# Shaping a minibinder against a PadR-family regulator

The target is a bacterial protein containing the N-terminal domain of a PadR transcription regulator. Its binding site spans a helical surface and the neighbouring strands and loops, which a 93-residue minibinder meets mainly through its third and fourth helices.

Target sequence: MPKILGEFEILILLAIVRLKGDAYGATIHREIAVRVGRSVAIGAIYTGLARLQRNGYVKSTIGDPTPQRGGRRKKFYQIRPAGAVALTRSIEAHRRMTEGIERDLESLIGTVGSRRSP

Starting binder: MKNEFAEEEKALLEKFKESFRKSDEELREVLLKFFDRIDELVEAYDNGKGSRREIFRQLKRMIDEIYENEDDDDDEFISEIAEFALQFDDDDE

Predicted starting complex, target first:
């Protein structure tokens, strides 16, 4: 039985895809924080990455050391085919659950704004 | 009896200590705190105190602490700590 990706694992995988080969713990953390607008503990990022790799959804390579600003080697992540399939399935499931209710949600928000507006 | 877990941790600790000898001085304080806290967690677990879930949470918090002191310069080392922490992430069914 395939594992269901958690919301956090989905965000990590999306960050890896968006970062296009510049994805390591710190950049993934920053990408999620900037895009989602909420802070996530870095320990959760690193352990989430380790779990995704153990489950075969991502792979990693060690980048060369950089002497600038005391840089050490980075573990860069790339999504594997199994990860891309799992991610796509999760996104599609979410889209199906939200389809058709966007007008309802806008109406609920607009109802609050209309009460404030008149 | 249940020290097989502790022996695996000792092997991991020796690998980290070997890396420490090759590291510069900026990592020394962080690594010493890390090793001391791991030793405490291992001893507590061997004595029947704490749970795997609590140990996992504490290791994640230790990653946060190391990152805050060293930012992303220690990415590879933090990644190894995270892989070690998965031993306590109870998804073993």
């Amino acid at each position: 039985m395939p594992k269901i990706l958690g919301e956090f694992e989905i965000l990590i995988l999306l960050a890896i895809v968006r970062l296009k080969g510049d994805a390591y713990g710190a950049t993934i953390h920053r990408e999620i924080a900037v895009r989602v607008g909420r802070s996530v503990a870095i320990g959760a990022i690193y352990t989430g990455l380790a779990r995704l790799q153990r489950n075969g959804y991502v792979k990693s390579t060690i980048g060369d050391p950089t002497p600038q600003r005391g840089g050490r080697r980075k573990k860069f992540y790339q999504i594997r085919p199994a990860g891309a399939v799992a991610l796509t399935r999760s996104i599609e499931a979410h889209r199906r659950m939200t389809e058709g209710i966007e007008r309802d949600l806008e109406s609920l928000i607009g109802t609050v704004g209309s009460r404030r507006s008149p | 009896m249940k020290n097989e877990f502790a022996e695996e941790e000792k092997a991991l600790l020796e690998k980290f200590k070997e890396s420490f000898r090759k590291s510069d001085e900026e990592l020394r304080e962080v690594l010493l705190k890390f090793f001391d806290r791991i030793d405490e967690l291992v001893e507590a677990y061997d004595n029947g105190k704490g749970s795997r879930r609590e140990i996992f949470r504490q290791l994640k918090r230790m990653i946060d602490e190391i990152y805050e002191n060293e930012d992303d310069d220690d990415d590879e080392f933090i990644s190894e700590i995270a892989e070690f922490a998965l031993q306590f992430d109870d998804d073993d069914e």

All structures and outcomes here come from computation, not from measurement. Each variant is built on and compared with the baseline, the best design so far, and mutations always refer to the binder.

## 1. I78M

Q: Binder Ile78, in helix 4, rests against target Tyr46. What happens with methionine there?

A: The variant is predicted to bind more tightly and becomes the baseline. Met78 still meets Tyr46, and its flexible, unbranched chain may fit the ring better. The gain comes even though binder Asp64 and Tyr67 lose their packing against target Ile42 and Ala26, respectively.

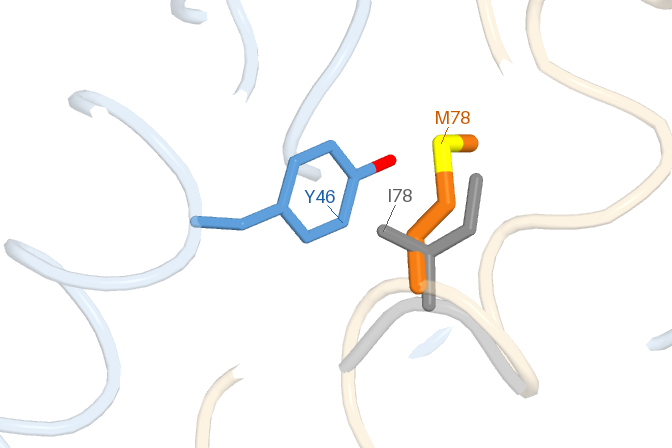
I78M beside target Tyr46, with the old side chain gray, the new one orange and the target blue. Dashes in these pictures mark polar contacts in a single prediction; the discussion ignores those that don't recur across predictions.

## 2. Q87N

Q: Binder Gln87, in helix 4, has no lasting contact with the target. Does a shorter amide matter?

A: The modelled interaction is essentially unchanged, and the baseline stays. Asn87 does not engage the target either.

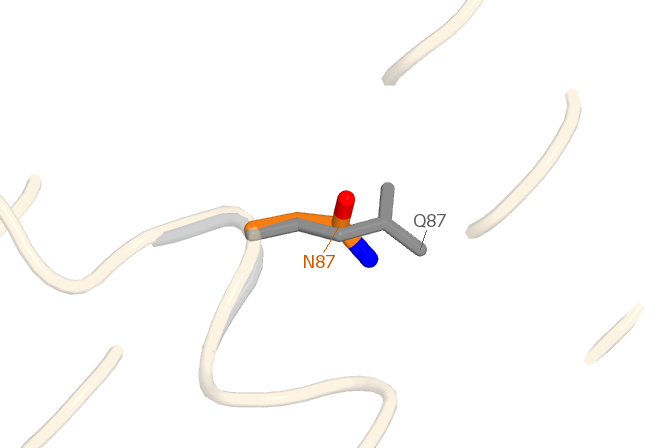
Q87N, with no target residue near enough to draw.

## 3. D75L/S79Y/A82Y/L86Q

Q: In binder helix 4, Asp75 hydrogen-bonds to target Tyr46 and the Lys75 backbone, while Ser79 grazes that area. Binder Ala82 lies against target Tyr46 and Thr47, and binder Leu86 against target Ala50, Arg51 and Arg54. What if all four change?

A: Predicted binding is far weaker, and the binder cannot be placed reliably. Lost hydrogen bonds or crowding by the tyrosines could be responsible, but no mutation can be singled out.

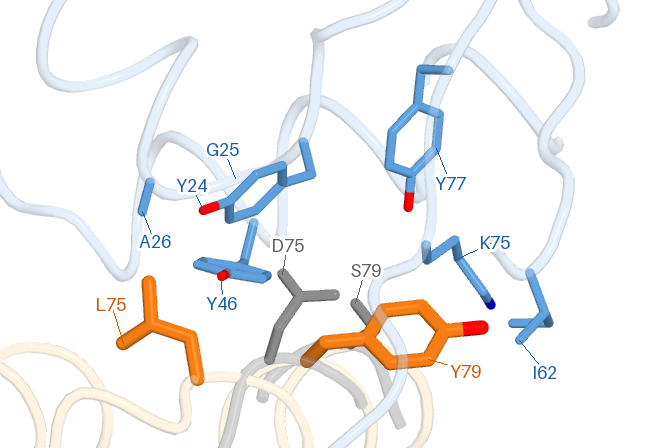
S79Y and D75L overlaid on the baseline pose, near target Tyr24, Tyr46, Lys75 and Tyr77.

## 4. I63L

Q: Binder Ile63, in helix 3, nestles against target Ile42, Gly43 and Tyr46. How does its isomer leucine compare?

A: The modelled interaction gets weaker, so isoleucine stays. Leu63 reaches only Gly43, and new packing elsewhere does not compensate. With size and hydrophobicity alike, the position of the branch probably matters.

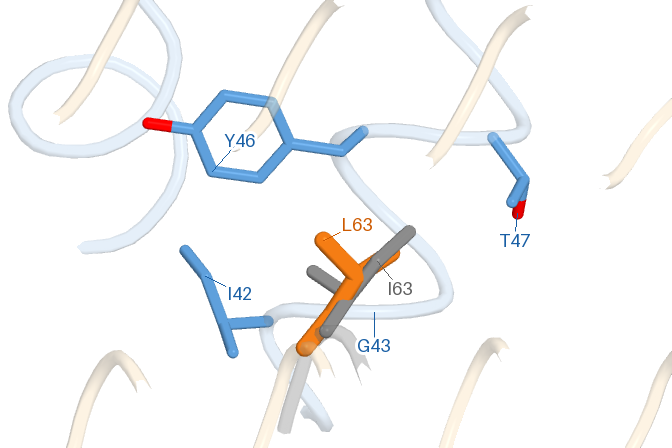
I63L with target Ile42, Gly43, Tyr46 and Thr47.

## 5. K60Q/D64N

Q: In helix 3, binder Lys60 lies against target Gly43 and Thr47, and binder Asp64 hydrogen-bonds to the backbone of target Ile42 and Gly43. What do neutral amides do here?

A: Predicted binding stays about level, and the pair is not adopted. Gln60 adds a hydrogen bond to Thr47, while Asn64 keeps the bond to Gly43 and trades the one to Ile42 for packing. Gains and losses may cancel.

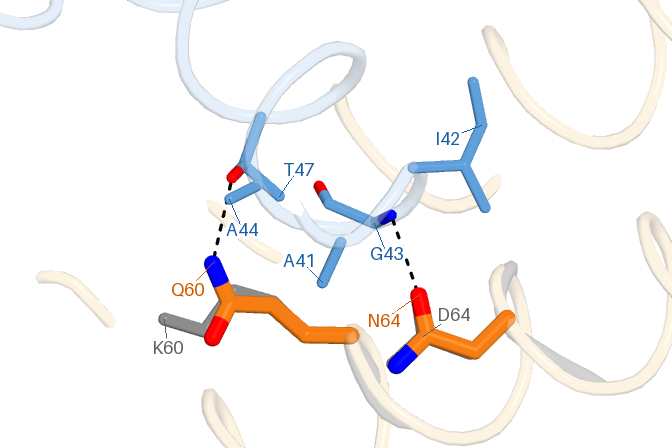
K60Q/D64N with target Ile42, Gly43, Ala44 and Thr47.

## 6. K60H/Y67L/D72W/A82Y

Q: Binder Asp72, in helix 4, hydrogen-bonds to target Tyr24 and pairs with target Arg69. Binder Lys60, Tyr67 and Ala82 together cover target Ile42, Gly43, Tyr46 and Thr47. What follows from replacing these four binder residues?

A: The variant is predicted to bind far more weakly, with no dependable arrangement of the complex. Large rings at 72 and 82 may not fit where small residues sat, although the individual effects cannot be separated.

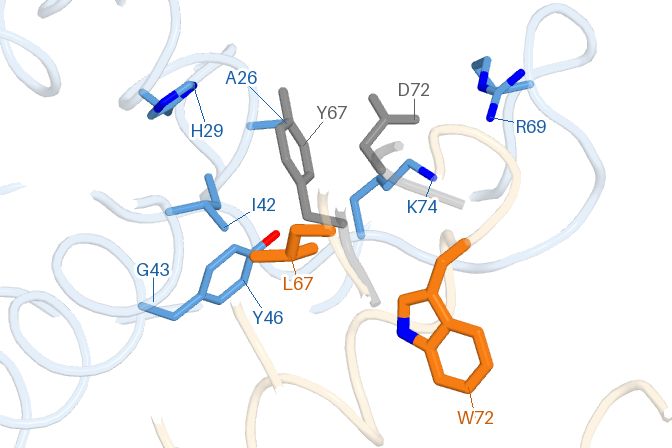
D72W and Y67L overlaid on the baseline pose, near target Ala26, His29, Ile42, Arg69 and Lys74.

## 7. D75I

Q: Besides its hydrogen bonds, binder Asp75 presses against target Tyr46 and Lys74. How does hydrophobic isoleucine fare as the only mutation?

A: The modelled interaction gets much weaker. The binder shifts, Ile75 meets target Arg72 instead, and binder Asp72 loses target Tyr24. Isoleucine's side chain cannot form hydrogen bonds, which suggests that those of Asp75 help hold helix 4 in register.

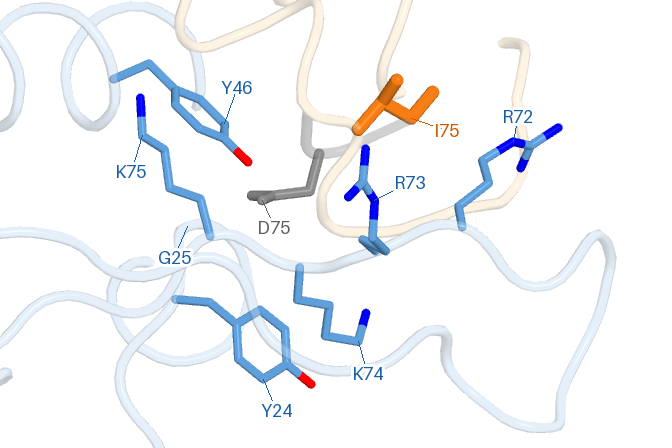
D75I with target Tyr24, Tyr46, Arg72, Lys74 and Lys75.

## 8. D64I/L86D

Q: Binder Asp64 bonds to the target backbone, and binder Leu86 leans on target Ala50, Arg51 and Arg54. What if the first turns hydrophobic and the second acidic?

A: Computed binding falls sharply, and no trustworthy placement emerges. An aspartate near arginines might seem attractive, but it gives up leucine's nonpolar surface, while isoleucine cannot accept backbone hydrogen bonds. Either loss could matter.

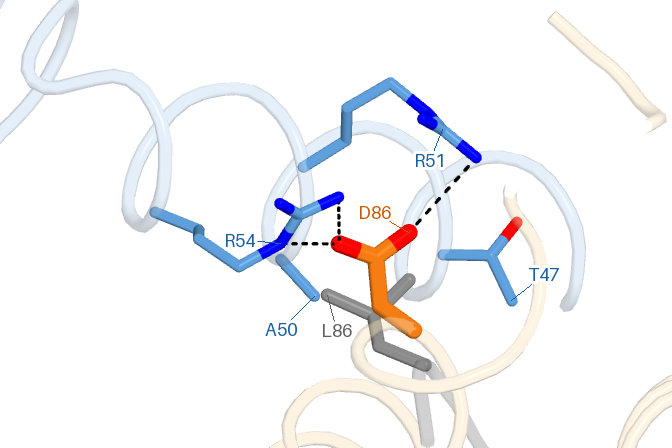
L86D with target Thr47, Ala50, Arg51 and Arg54.

## 9. D73N

Q: Binder Asp73, in helix 4, only brushes target Arg69, Gly70, Arg72 and Lys74. Does its charge count?

A: Predicted affinity hardly moves, and the baseline stands. Asn73 remains peripheral. Binder Asp72 leaves target Tyr24 for target Arg72 and a salt bridge with Lys74, so this end of the helix may have comparable alternative arrangements.

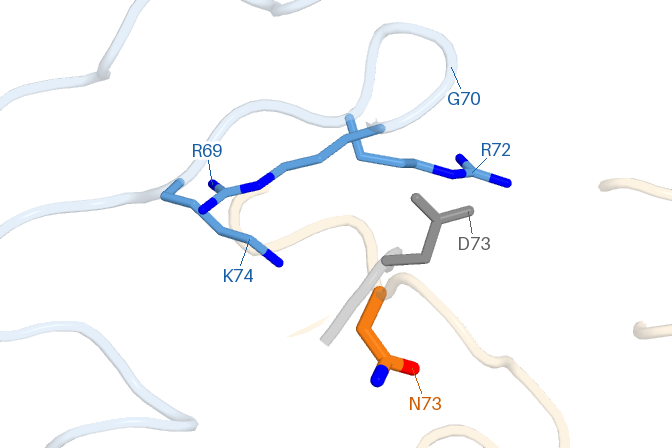
D73N with target Arg69, Gly70, Arg72 and Lys74.

## 10. L27D/K60Q/E76L/E83A

Q: Binder Leu27 sits in a loop without steady target contact, and binder Lys60 meets target Gly43 and Thr47. In helix 4, Glu76 skims target Arg73, and Glu83 skims target Ala50 and Lys75. What does changing all four do?

A: The modelled interaction gets stronger, and all four mutations enter the baseline. Leu76 settles against target Ile62, Arg73, Lys74 and Lys75, and Gln60 hydrogen-bonds to target Thr47. Binder Asp27 and Ala83 make little or no contact. Leucine plausibly suits the long hydrocarbon stems of arginine and lysine, but its contribution is not isolated.

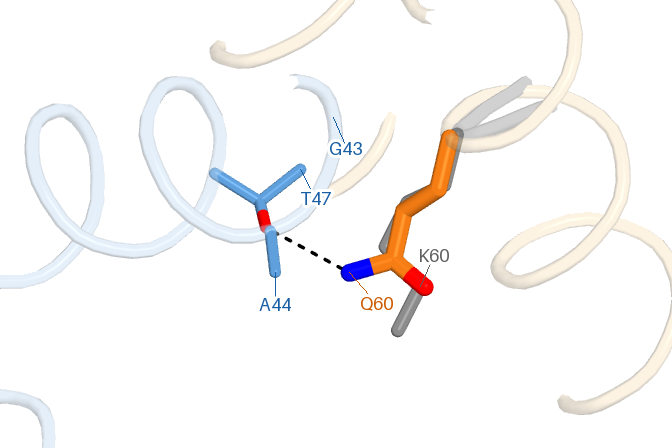
K60Q with target Gly43, Ala44 and Thr47.

## 11. A82V

Q: The methyl group of binder Ala82 faces target Tyr46 and Thr47. What is the effect of valine's two extra carbons?

A: This variant is predicted to bind far more weakly, and its position on the target is uncertain. The helices probably approach too closely for a branched side chain. That also fits the two variants containing A82Y.

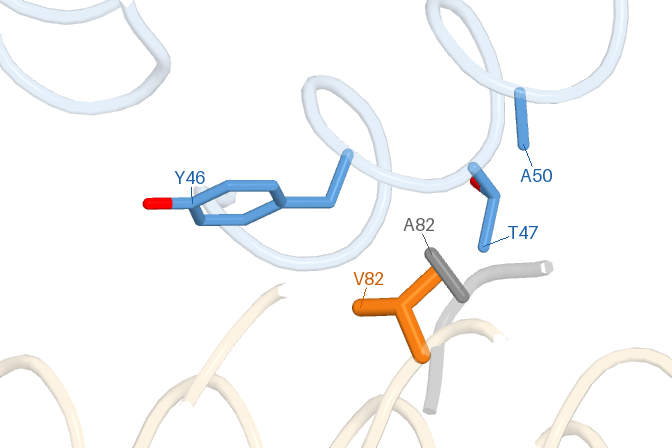
A82V with target Tyr46, Thr47 and Ala50.

## 12. D64N/L86I

Q: Binder Asp64 bonds to the backbone of target Ile42 and Gly43, and binder Leu86 touches target Ala50, Arg51 and Arg54. How do close relatives of each perform?

A: Together they are predicted to bind more tightly, giving a new baseline. Asn64 lies against Ile42 and keeps the Gly43 bond, while Ile86 exchanges target Arg51 for Thr47. D64N made little difference alongside K60Q earlier, which hints at a better fit for Ile86, but neither mutation is tested alone.

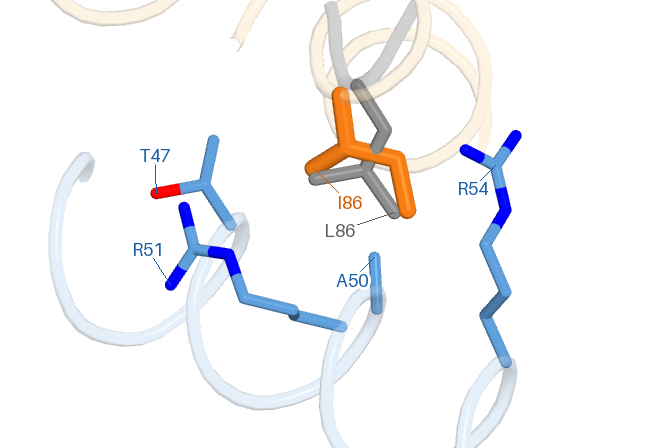
L86I with target Thr47, Ala50, Arg51 and Arg54.

## 13. S79A/Q87N

Q: In helix 4, binder Ser79 touches target Lys75, whereas binder Gln87 has no steady partner. What comes of trimming both?

A: The modelled interaction gets weaker, and neither is kept. Ala79 reaches target Tyr46 as well as Lys75, and Asn87 stays unengaged, so the contacts do not explain the decline.

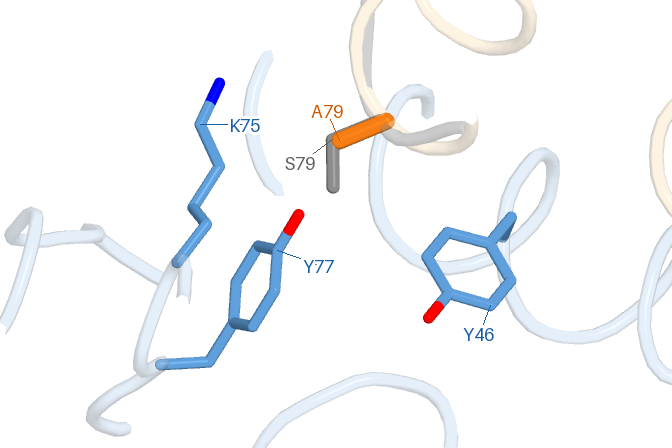
S79A with target Tyr46, Lys75 and Tyr77.

## 14. Q87N

Q: Binder Gln87 still makes no lasting target contact. What does Q87N alone do on the present baseline?

A: This time it is predicted to bind more weakly, so glutamine stays. Asn87 finds no partner, and binder Asp89 gains packing against target Arg51, leaving the cause unclear. A mutation's effect can apparently depend on its background, and S79A need not explain the previous result.

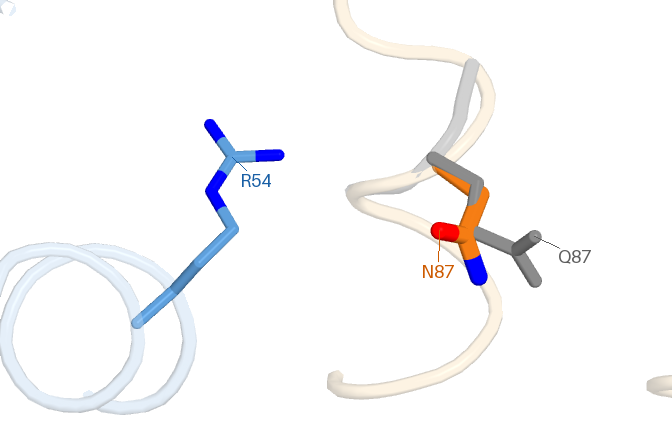
Q87N with target Arg54.

## 15. E43T/R52S

Q: Binder Glu43, in helix 2, and binder Arg52, in helix 3, both lack steady target contacts. What happens with small, uncharged replacements?

A: Predicted binding weakens, and the baseline holds. Neither new residue engages the target, so contacts offer no explanation. Threonine and serine favor helices less, which could act indirectly.

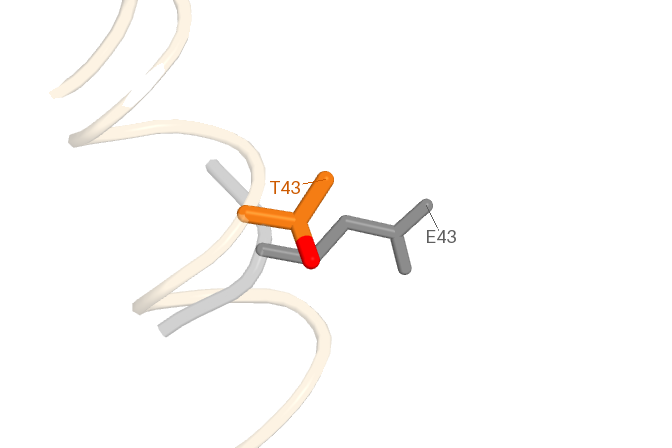
E43T, with no target residue near enough to draw.

## 16. D72P/D75N/L76F/D89K

Q: Binder Asp72 and Asp75 hydrogen-bond to target Tyr24 and Tyr46, respectively. Binder Leu76 covers the patch around target Ile62, and binder Asp89, in a loop, pairs with target Arg51. How does replacing all four turn out?

A: The modelled interaction gets far weaker. Pro72 merely grazes target Ala26, and Phe76 target Arg73. Asn75 keeps its bond to the target Lys75 backbone but not to Tyr46, and Lys89 loses the salt bridge. Removing acids from a basic surface probably hurts, though lost packing may share the blame.

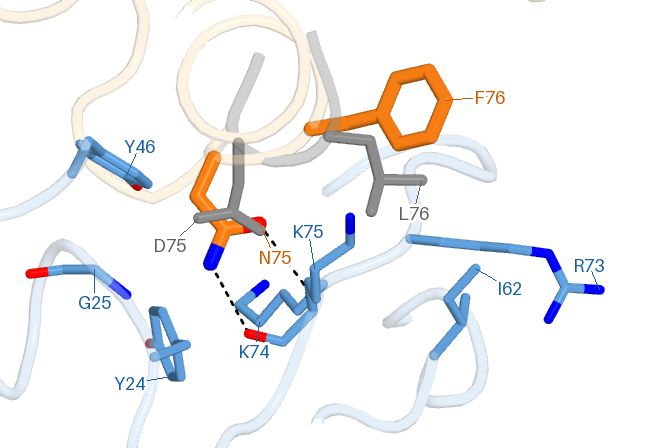
D75N and L76F with target Tyr24, Tyr46, Ile62, Arg73, Lys74 and Lys75.

## What this target wants from a binder

The best design is variant 12, carrying L27D/K60Q/D64N/E76L/I78M/E83A/L86I. It is predicted to bind far more tightly than the start, with a confidently modelled interface.

Final binder: MKNEFAEEEKALLEKFKESFRKSDEEDREVLLKFFDRIDELVEAYDNGKGSRREIFRQLQRMINEIYENEDDDDDLFMSEIAAFAIQFDDDDE

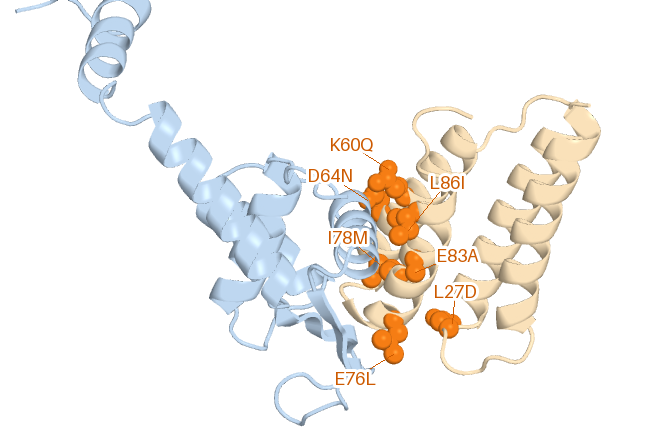
The final complex, with the target pale blue, the binder pale orange and side chains that differ from the start as orange spheres.

The predictions favor closely fitted nonpolar side chains along the target helix bearing Tyr46 and Thr47: isoleucine at binder position 63, methionine at 78 and a small alanine at 82. They also favor aliphatic residues on either side, with binder Leu76 against the target strands and binder Ile86 near target Ala50 and Arg54, although both gains come with other mutations.

Around this packing, the predictions favor polar partners. Binder Asp75 has the clearest support, bonding to target Tyr46 and the Lys75 backbone. In the best design, binder Gln60, Asn64 and Asp72 hydrogen-bond to target Thr47, Gly43 and Tyr24, respectively, while binder Glu25 and Asp89 pair with target Arg73 and Arg51.

The predictions argue against extra bulk at binder position 82, a hydrophobic residue at 75, leucine at 63 and stripping several interface acids at once. They also favor keeping binder Gln87 and the Glu43 and Arg52 combination, even though none steadily touches the target.